Side-chain swaps in an antibody Fv directed at a cold shock protein

Exposed aromatic rings interspersed with acidic and basic side chains pose a double problem for a binder: it must cover the rings while leaving the nearby charges with partners or water. The site considered here, on a cold shock protein from Acholeplasmataceae, is such a surface.

Target sequence: MQDKKEQGTCRWFSKDKGYGFIISADGKDIFVHYSSIQTEVFGRKTLNENDKVEFTVKEGDRGAQAVDVVVVNE

Starting Fv: VH: QITLKESGPTLVKPTQTLTLTCTFSGFSLDTPLVLLSWIRQPPGKALEWLASIWYDDYKYNNPSLKSRLTVTKDTSKNQVVLTMTNMDPVDTATYYCARKDFGSGDYDAFDIWGQGTLVTVSS VL: DIQMTQSPSSLSTSVGDRVTITCRASQDIRHMLAWYQQKPGKAPKLLIYAANKLESGVASRFSGSGSGTDFTFTISSLQPEDVATYFCQQSFESPLTFGQGTKLEIK

Here is the predicted structure of the unmutated complex.
Amino acid sequence: MQDKKEQGTCRWFSKDKGYGFIISADGKDIFVHYSSIQTEVFGRKTLNENDKVEFTVKEGDRGAQAVDVVVVNE
Amino acid sequence: QITLKESGPTLVKPTQTLTLTCTFSGFSLDTPLVLLSWIRQPPGKALEWLASIWYDDYKYNNPSLKSRLTVTKDTSKNQVVLTMTNMDPVDTATYYCARKDFGSGDYDAFDIWGQGTLVTVSS
Amino acid sequence: DIQMTQSPSSLSTSVGDRVTITCRASQDIRHMLAWYQQKPGKAPKLLIYAANKLESGVASRFSGSGSGTDFTFTISSLQPEDVATYFCQQSFESPLTFGQGTKLEIK
Repeated sequence: MQDKKEQGTCRWFSKDKGYGFIISADGKDIFVHYSSIQTEVFGRKTLNENDKVEFTVKEGDRGAQAVDVVVVNE
Repeated sequence: QITLKESGPTLVKPTQTLTLTCTFSGFSLDTPLVLLSWIRQPPGKALEWLASIWYDDYKYNNPSLKSRLTVTKDTSKNQVVLTMTNMDPVDTATYYCARKDFGSGDYDAFDIWGQGTLVTVSS
Repeated sequence: DIQMTQSPSSLSTSVGDRVTITCRASQDIRHMLAWYQQKPGKAPKLLIYAANKLESGVASRFSGSGSGTDFTFTISSLQPEDVATYFCQQSFESPLTFGQGTKLEIK
């Protein structure tokens, strides 16, 4: 499960607060912190609503988070 | 057991700088899933969010107070510190430290609060 | 800034009654609303998150509903220990804002 690449869509991201949520292909909401975003837009790690993304799910006792998040240009 | 405790002066004179410390235990501020915040409540009035800080020192503040607020952390002591300059009697309030834990998907709420500390600003 | 307006500002009712409190956001906040209970001299306690999800350990008589701008908090059967102030809070955008509160008392 770790290191498995997944695809999804940014549901919502706050540039000011530095976090948001991705909807995975199977319909789950997954937390994303800005520090886990690899793609930069004008020097800022961020996402826009409806961005298509590729990411890995890091699962732990507290729950899941998206890491190594990259915006897919398609 | 998860706890947050606010400490600092309870009486401050106008124009002085307030420094409050939130000491936490039962968790670490070392993950993107946890956020600590300062929130105040004037007597009989609504709560007002002041500032939030992440494990990596990323911060965001209430814009109306941005020039007066500084938030820092010391992870070796499990502490977050609020500094607020140029105190005025209208800043009299109970000051709370509170936690968000994003572990359950769309869980975006303050799940743990400290007991609060009343700070009175008076001549 | 997103203004959160609660109604009513105070309410006095009897044990066993159904209590309904509303919260209106000045703009769409999706489902990003929480409800808290605050007893006199105590810190707030989280009851409801994501508009309608019950926090672990909170009694099932508490519930929430709504999305967008209009939200409702309900106590299905008021108990003596529910005497408190209740308020909503939006997490959609900075600055985070709270409703002014609803003071609930027993007749």

All structures and binding effects are computed rather than measured. Numbering is sequential along each chain. Binder residues are labelled heavy or light, and unlabelled residues belong to the target. Each variant is built on, and compared with, the best design so far, called the incumbent.

The first variant is heavy P32D/D56A/Y60S. Initially, heavy P32 rests against target H33, heavy D56 hydrogen-bonds to Y34, and heavy Y60 lies against K17. As modelled, the combination appears to impair binding, and it is dropped. No reliable complex emerges. Shortening two contacting side chains may cost surface fit, but the swaps cannot be judged separately.

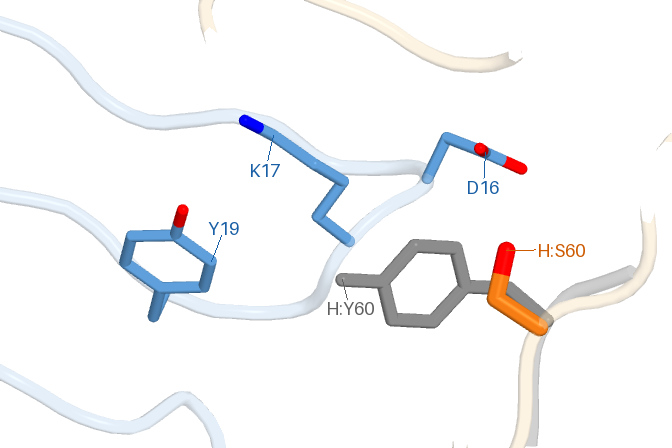
Heavy Y60S is overlaid on the incumbent's pose, with the old side chain gray, the new one orange, and target D16, K17 and Y19 blue. The close-ups each come from a single predicted structure, whose polar contacts are dashed; the text goes by what most predictions agree on, which may be fewer bonds.

Heavy D56A/light S94T alters the hydrogen-bond partners of target Y34 and D16, respectively. The predicted effect on binding is negative, and the starting design stays. The variant's placement is uncertain. Threonine retains a hydroxyl whereas the alanine side chain cannot hydrogen-bond, so heavy D56A, shared with the previous variant, is the likelier cause.

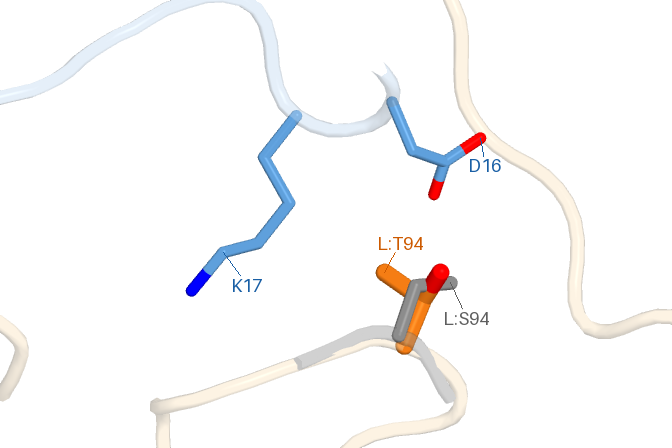
Light S94T is overlaid on the incumbent's pose beside target D16 and K17.

Heavy W54D/light S94T pairs the same swap beside D16 with replacement of a tryptophan that covers target Y19, F31 and H33 and hydrogen-bonds to the K17 backbone. This reads as a large predicted loss and is set aside. No dependable geometry results; in this background, perhaps nothing compensates for the missing indole.

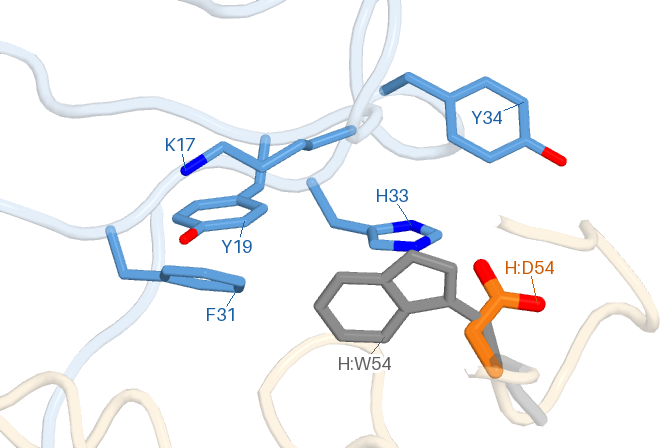
Heavy W54D is overlaid on the incumbent's pose among target K17, Y19, F31, H33 and Y34.

Heavy Y107H/light S94T changes a CDR-H3 tyrosine with no persistent target contact, along with the serine bonded to D16. The modelled pair appears to enhance binding and becomes the incumbent. Heavy H107 also lacks a regular partner, and light T94 only grazes D16 and K17. Elsewhere, heavy F102 reaches F21 and heavy D106 meets D29, while heavy Y55 releases H33 and S35. The benefit may therefore be indirect, through a resettling of CDR-H3.

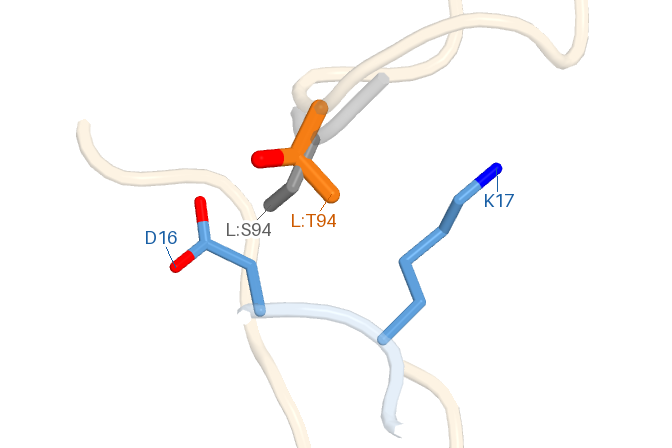
Light S94T is shown with target D16 and K17.

Heavy Y55Q/heavy Y60E/light T94R replaces, in order, a tyrosine skimming H33 and S35, a tyrosine against K17, and the threonine near D16 and K17. The computed effect is strongly negative, so the incumbent stands. The complex is poorly defined. Although the new charges could in principle pair with K17 and D16, they may be poor compensation for two lost rings.

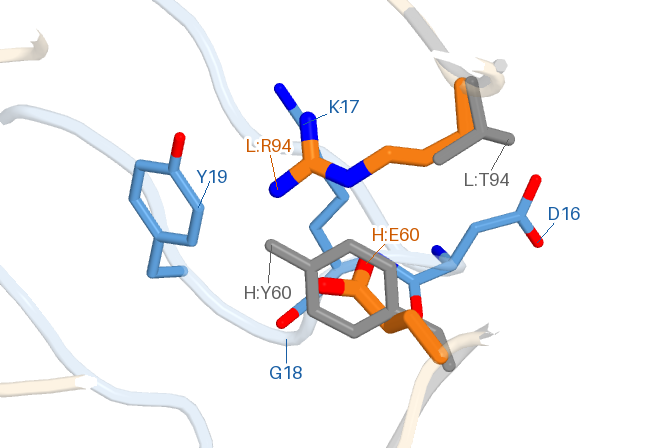
Light T94R and heavy Y60E are overlaid on the incumbent's pose near target D16, K17, G18 and Y19.

In heavy L33D/Y58Q, the outgoing leucine touches F31, R62 and G63, while the tyrosine hydrogen-bonds to the K15 and D16 backbone and leans on D16, K17 and Y34. The prediction amounts to a large loss, and neither swap is kept. No trustworthy arrangement is found, but a carboxylate beside the F31 ring and a missing phenol are both plausible costs.

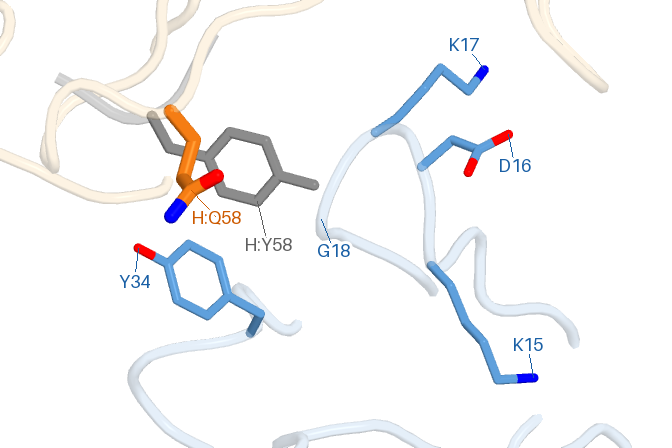
Heavy Y58Q is overlaid on the incumbent's pose with target K15, D16, K17, G18 and Y34.

Heavy P32D/heavy W54D/light N52D replaces the proline against H33 and Q65, the tryptophan spanning K17, Y19, F31 and H33, and an asparagine with no lasting contact. In the model, these swaps appear to enhance binding, and all are carried forward. Heavy D32 forms a salt bridge with R62, heavy D54 hydrogen-bonds to H33, and light D52 remains unengaged. Heavy L35 and heavy Y55 now cover Y19 and F31, respectively, while heavy D56 leaves Y34. Both heavy-chain swaps occur in earlier losing variants, so their value seems to depend on context, perhaps on neighbours taking over the rings that the indole vacates.

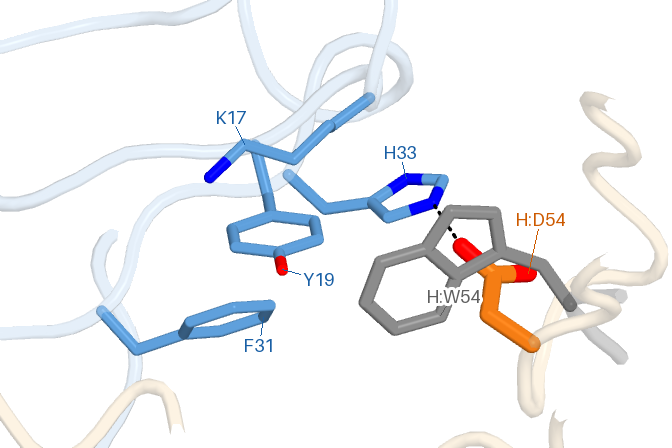
Heavy W54D is shown with target K17, Y19, F31 and H33.

Heavy Y60F/light F92W removes the hydroxyl from the ring against K17 and enlarges a ring that by now has no consistent partner. The predicted effect is positive, making this the incumbent. Heavy F60 contacts D16, K17 and Y19, while light W92 just brushes W12 and E49. Heavy D106 also reaches F21, and heavy R99 no longer sits near the like-charged R62. Better seating and less repulsion may both contribute, though neither swap is isolated.

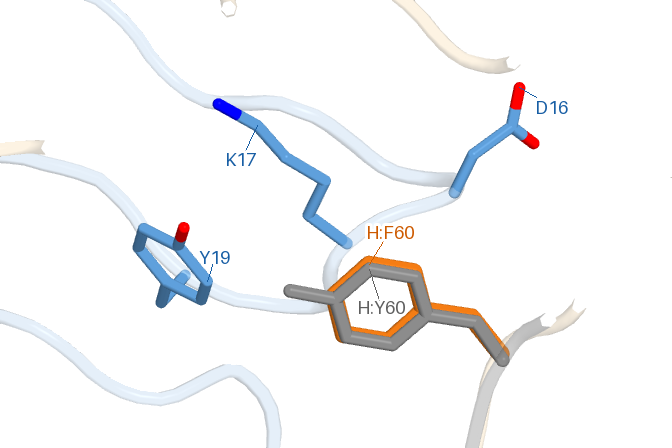
Heavy Y60F is shown with target D16, K17 and Y19.

Heavy Y55V/D106M/H107D involves two loops. Heavy Y55 covers F31 and H33 and hydrogen-bonds to Q65. Heavy D106 makes a salt bridge with R11, hydrogen-bonds to W12 and adjoins F21 and D29, while heavy H107 grazes F21. This counts as a large computed loss and is discarded. The binding mode is unresolved, but valine probably lacks the ring's reach, and methionine cannot pair with the charge of R11.

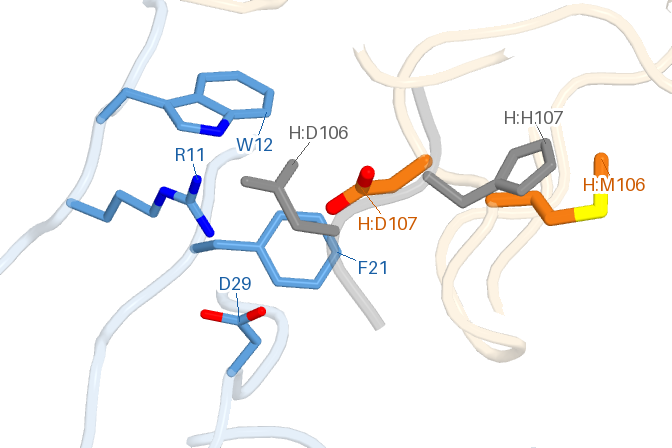
Heavy D106M/H107D is overlaid on the incumbent's pose near target R11, W12, F21 and D29.

Heavy D32G/D54W replaces the aspartates that touch R62 and hydrogen-bond to H33. As modelled, it appears to impair binding severely, and both aspartates stay. Heavy G32 only skims F31 and H33. Heavy W54 recovers its original contacts, but heavy Y55 loses F31 and Q65. The two aromatic side chains may compete for one patch, although losing the side chain against R62 could matter as much.

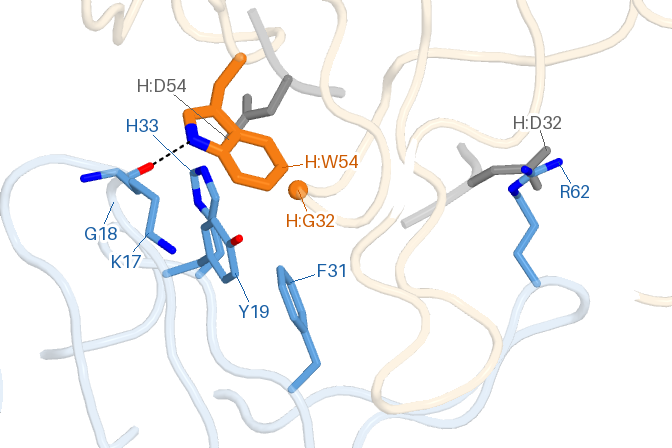
Heavy D32G/D54W is shown with target K17, G18, Y19, F31, H33 and R62.

Heavy Y55H/light R30Y exchanges the tyrosine at F31, H33 and Q65 and the arginine salt-bridged to E49. The expected effect on binding is strongly negative, leaving the incumbent in place. New contacts cannot be assigned with confidence. Histidine offers less nonpolar surface than tyrosine and the light-chain swap removes a complementary charge, so either could be responsible.

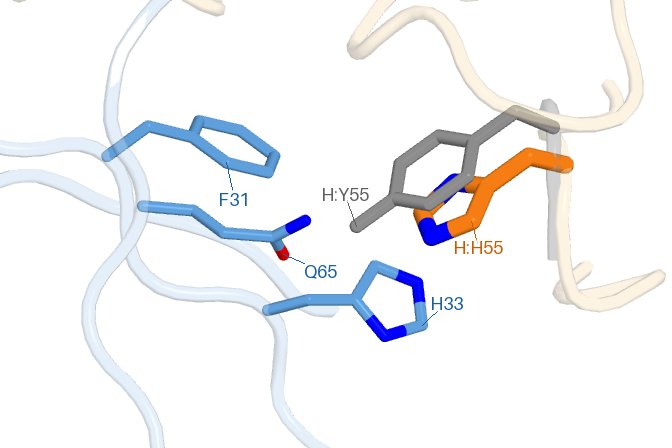
Heavy Y55H is overlaid on the incumbent's pose beside target F31, H33 and Q65.

Heavy D54W/H107Y restores two starting residues in place of the aspartate bonded to H33 and the histidine at the edge of F21. This reads as a large predicted loss, and the reversal is not adopted. There is no reliable structure to explain it, but a second setback involving heavy D54W suggests that the remodelled interface no longer suits tryptophan there.

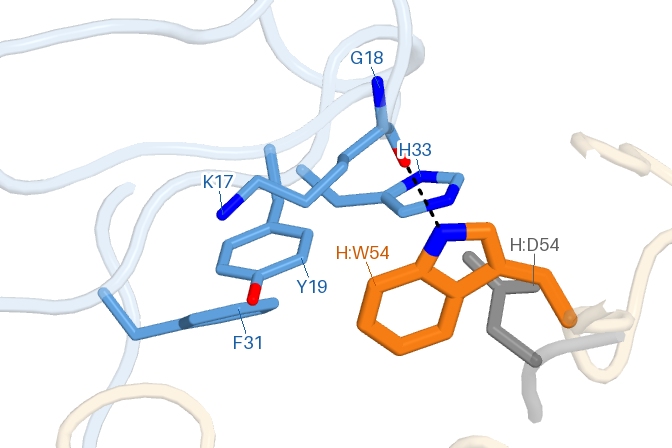
Heavy D54W is shown with target K17, G18, Y19, F31 and H33.

Heavy L33Y/D106V changes the leucine against F31, R62 and Q65 and the aspartate engaging R11 and W12. The modelled variant appears to impair binding greatly and is dropped. Its orientation is uncertain. Tyrosine may be too bulky for the leucine's niche, and valine cannot reproduce the carboxylate's polar bonds.

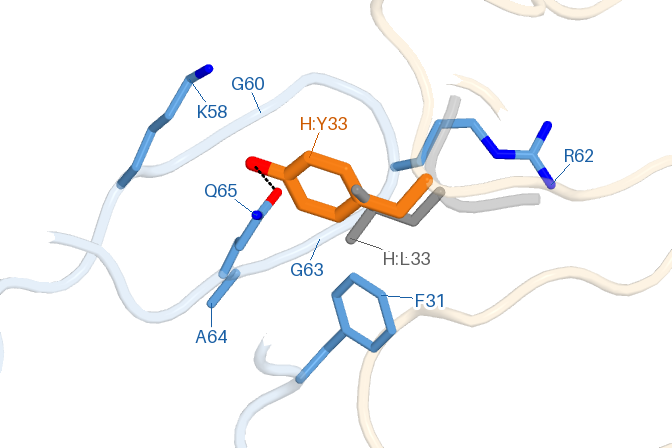
Heavy L33Y is shown with target F31, K58, G60, R62, G63, A64 and Q65.

Heavy Y55W/heavy G105P/light S91T alters the tyrosine at F31, H33 and Q65, a glycine skirting F21 and D29, and a serine whose backbone hydrogen-bonds to K17. The computed effect is strongly negative, and the incumbent remains. Heavy W55 keeps the ring contacts but lacks the Q65 bond, while light T91 preserves the backbone bond. Heavy P105 meets D29 as heavy D106 loses its packing against F21 and D29. Proline may distort CDR-H3, though its share of the loss is unknown.

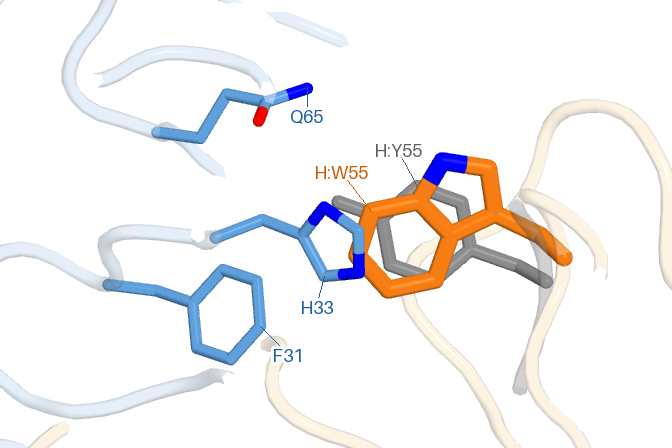
Heavy Y55W is shown with target F31, H33 and Q65.

Heavy F102W/heavy D106M/light H31Y replaces the phenylalanine amid Y19, F21 and F31, the aspartate bonded to R11 and W12, and a histidine in marginal contact with that same pair. The prediction amounts to a large loss, so none is retained. Heavy W102 touches the same rings, and light Y31 lies against R11 and hydrogen-bonds to W12, but heavy M106 contacts only D29. The added aromatic contact apparently fails to make up for the lost salt bridge.

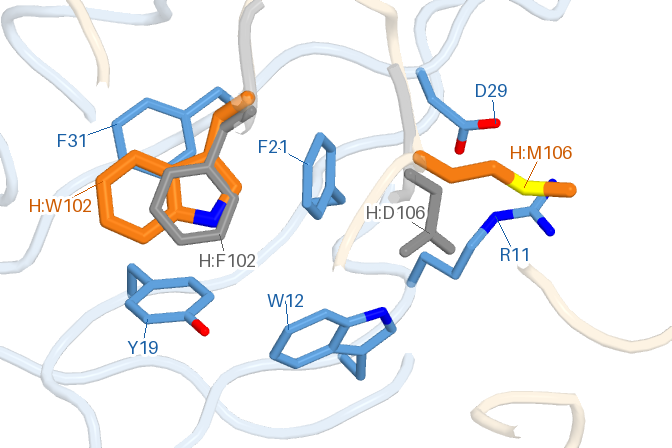
Heavy F102W/D106M is shown with target R11, W12, Y19, F21, D29 and F31.

Heavy F60W/light S91D changes the ring against D16, K17 and Y19 and the serine whose backbone bonds to K17. In the model, the pair appears to impair binding, and it is set aside. Heavy W60 hydrogen-bonds to the K17 backbone, and light D91 adds a salt bridge to that lysine. However, heavy Y58 loses its bonds to the K15 and D16 backbone, suggesting that the new interactions displace more valuable ones.

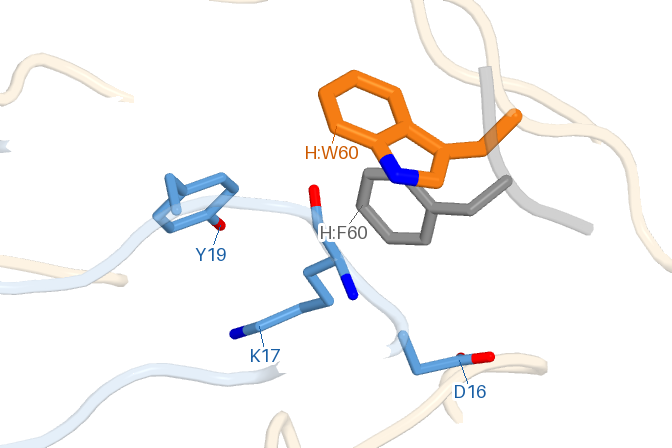
Heavy F60W is shown with target D16, K17 and Y19.

Heavy Y58L/F102L substitutes leucine for the tyrosine bonded to that backbone and for the phenylalanine against Y19, F21 and F31. The predicted effect is strongly negative, and both rings stay. Heavy L58 touches G18, H33 and Y34 without the hydrogen bonds, heavy L102 misses F21, and heavy D106 loses its bond to W12. Hydrophobicity alone seems insufficient at one or both positions.

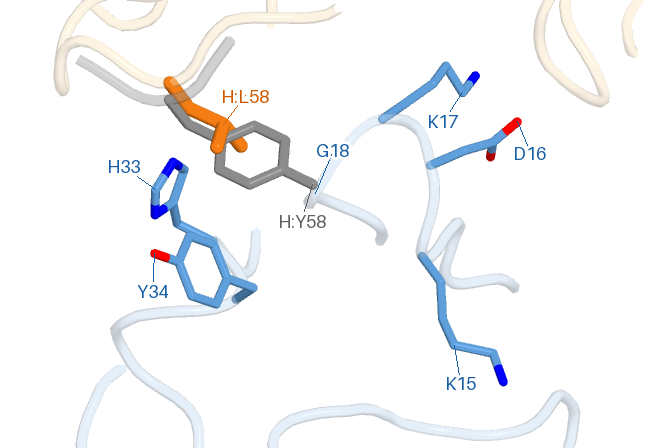
Heavy Y58L is shown with target K15, D16, K17, G18, H33 and Y34.

Heavy T31E/D108W replaces a threonine whose backbone bonds to R62 and an aspartate that salt-bridges K17, hydrogen-bonds to Y19 and adjoins W12. This counts as a large computed loss and is not carried forward. No credible complex is obtained. A backbone bond could survive a side-chain swap, so exchanging a well-paired carboxylate for a bulky indole is the likelier cause.

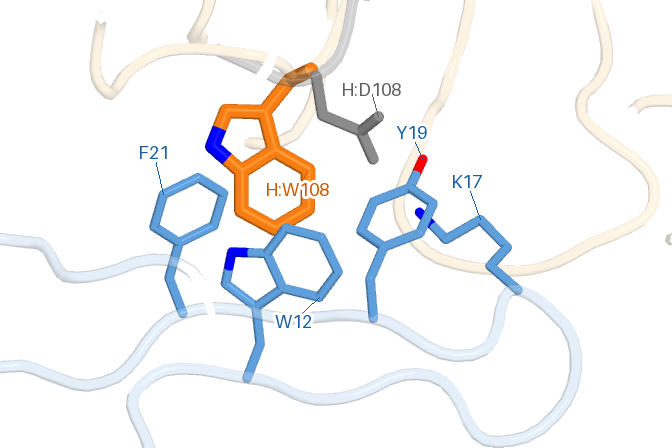
Heavy D108W is overlaid on the incumbent's pose among target W12, K17, Y19 and F21.

The best design overall carries heavy P32D/W54D/Y60F/Y107H and light N52D/F92W/S94T. It is predicted to bind far better than the starting Fv, with a confidently modelled interface.

Final Fv: VH: QITLKESGPTLVKPTQTLTLTCTFSGFSLDTDLVLLSWIRQPPGKALEWLASIDYDDYKFNNPSLKSRLTVTKDTSKNQVVLTMTNMDPVDTATYYCARKDFGSGDHDAFDIWGQGTLVTVSS VL: DIQMTQSPSSLSTSVGDRVTITCRASQDIRHMLAWYQQKPGKAPKLLIYAADKLESGVASRFSGSGSGTDFTFTISSLQPEDVATYFCQQSWETPLTFGQGTKLEIK

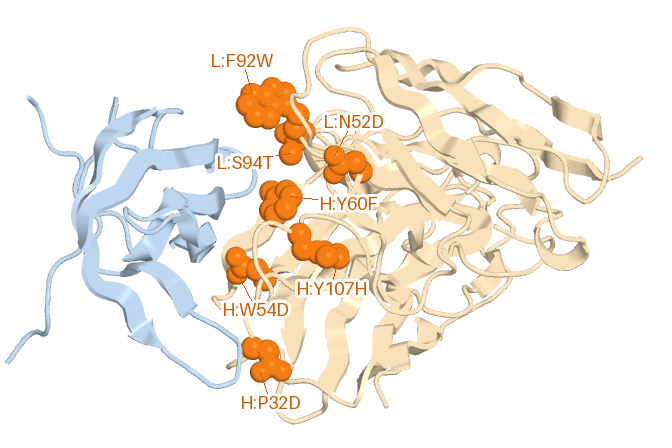
The final complex is shown with the target pale blue, the binder pale orange and side chains that differ from the start as orange spheres.

The predictions favor covering the target's aromatic patch with moderately sized side chains: phenylalanine at heavy 102 against Y19, F21 and F31, leucine at heavy 33 and tyrosine at heavy 55 over F31, and phenylalanine at heavy 60 beside K17 and Y19. Tyrosine at heavy 58 adds a hydroxyl for the K15 and D16 backbone.

Around these, they favor matched polar groups: aspartate at heavy 106 for R11 and W12, at heavy 108 for K17 and Y19, and at heavy 56 for S35, with arginine at light 30 for E49. Aspartates at heavy 32 and 54, facing R62 and H33, are favored when present together.

Variants that strip these charges, shrink the contacting heavy-chain rings or enlarge them to tryptophan, or put proline at heavy 105 are generally predicted to bind worse, even when new contacts appear. Replacing the tryptophan at heavy 54 is the exception, in a setting where neighbours cover the rings it leaves. Because every variant combines swaps, these preferences are best treated as properties of combinations.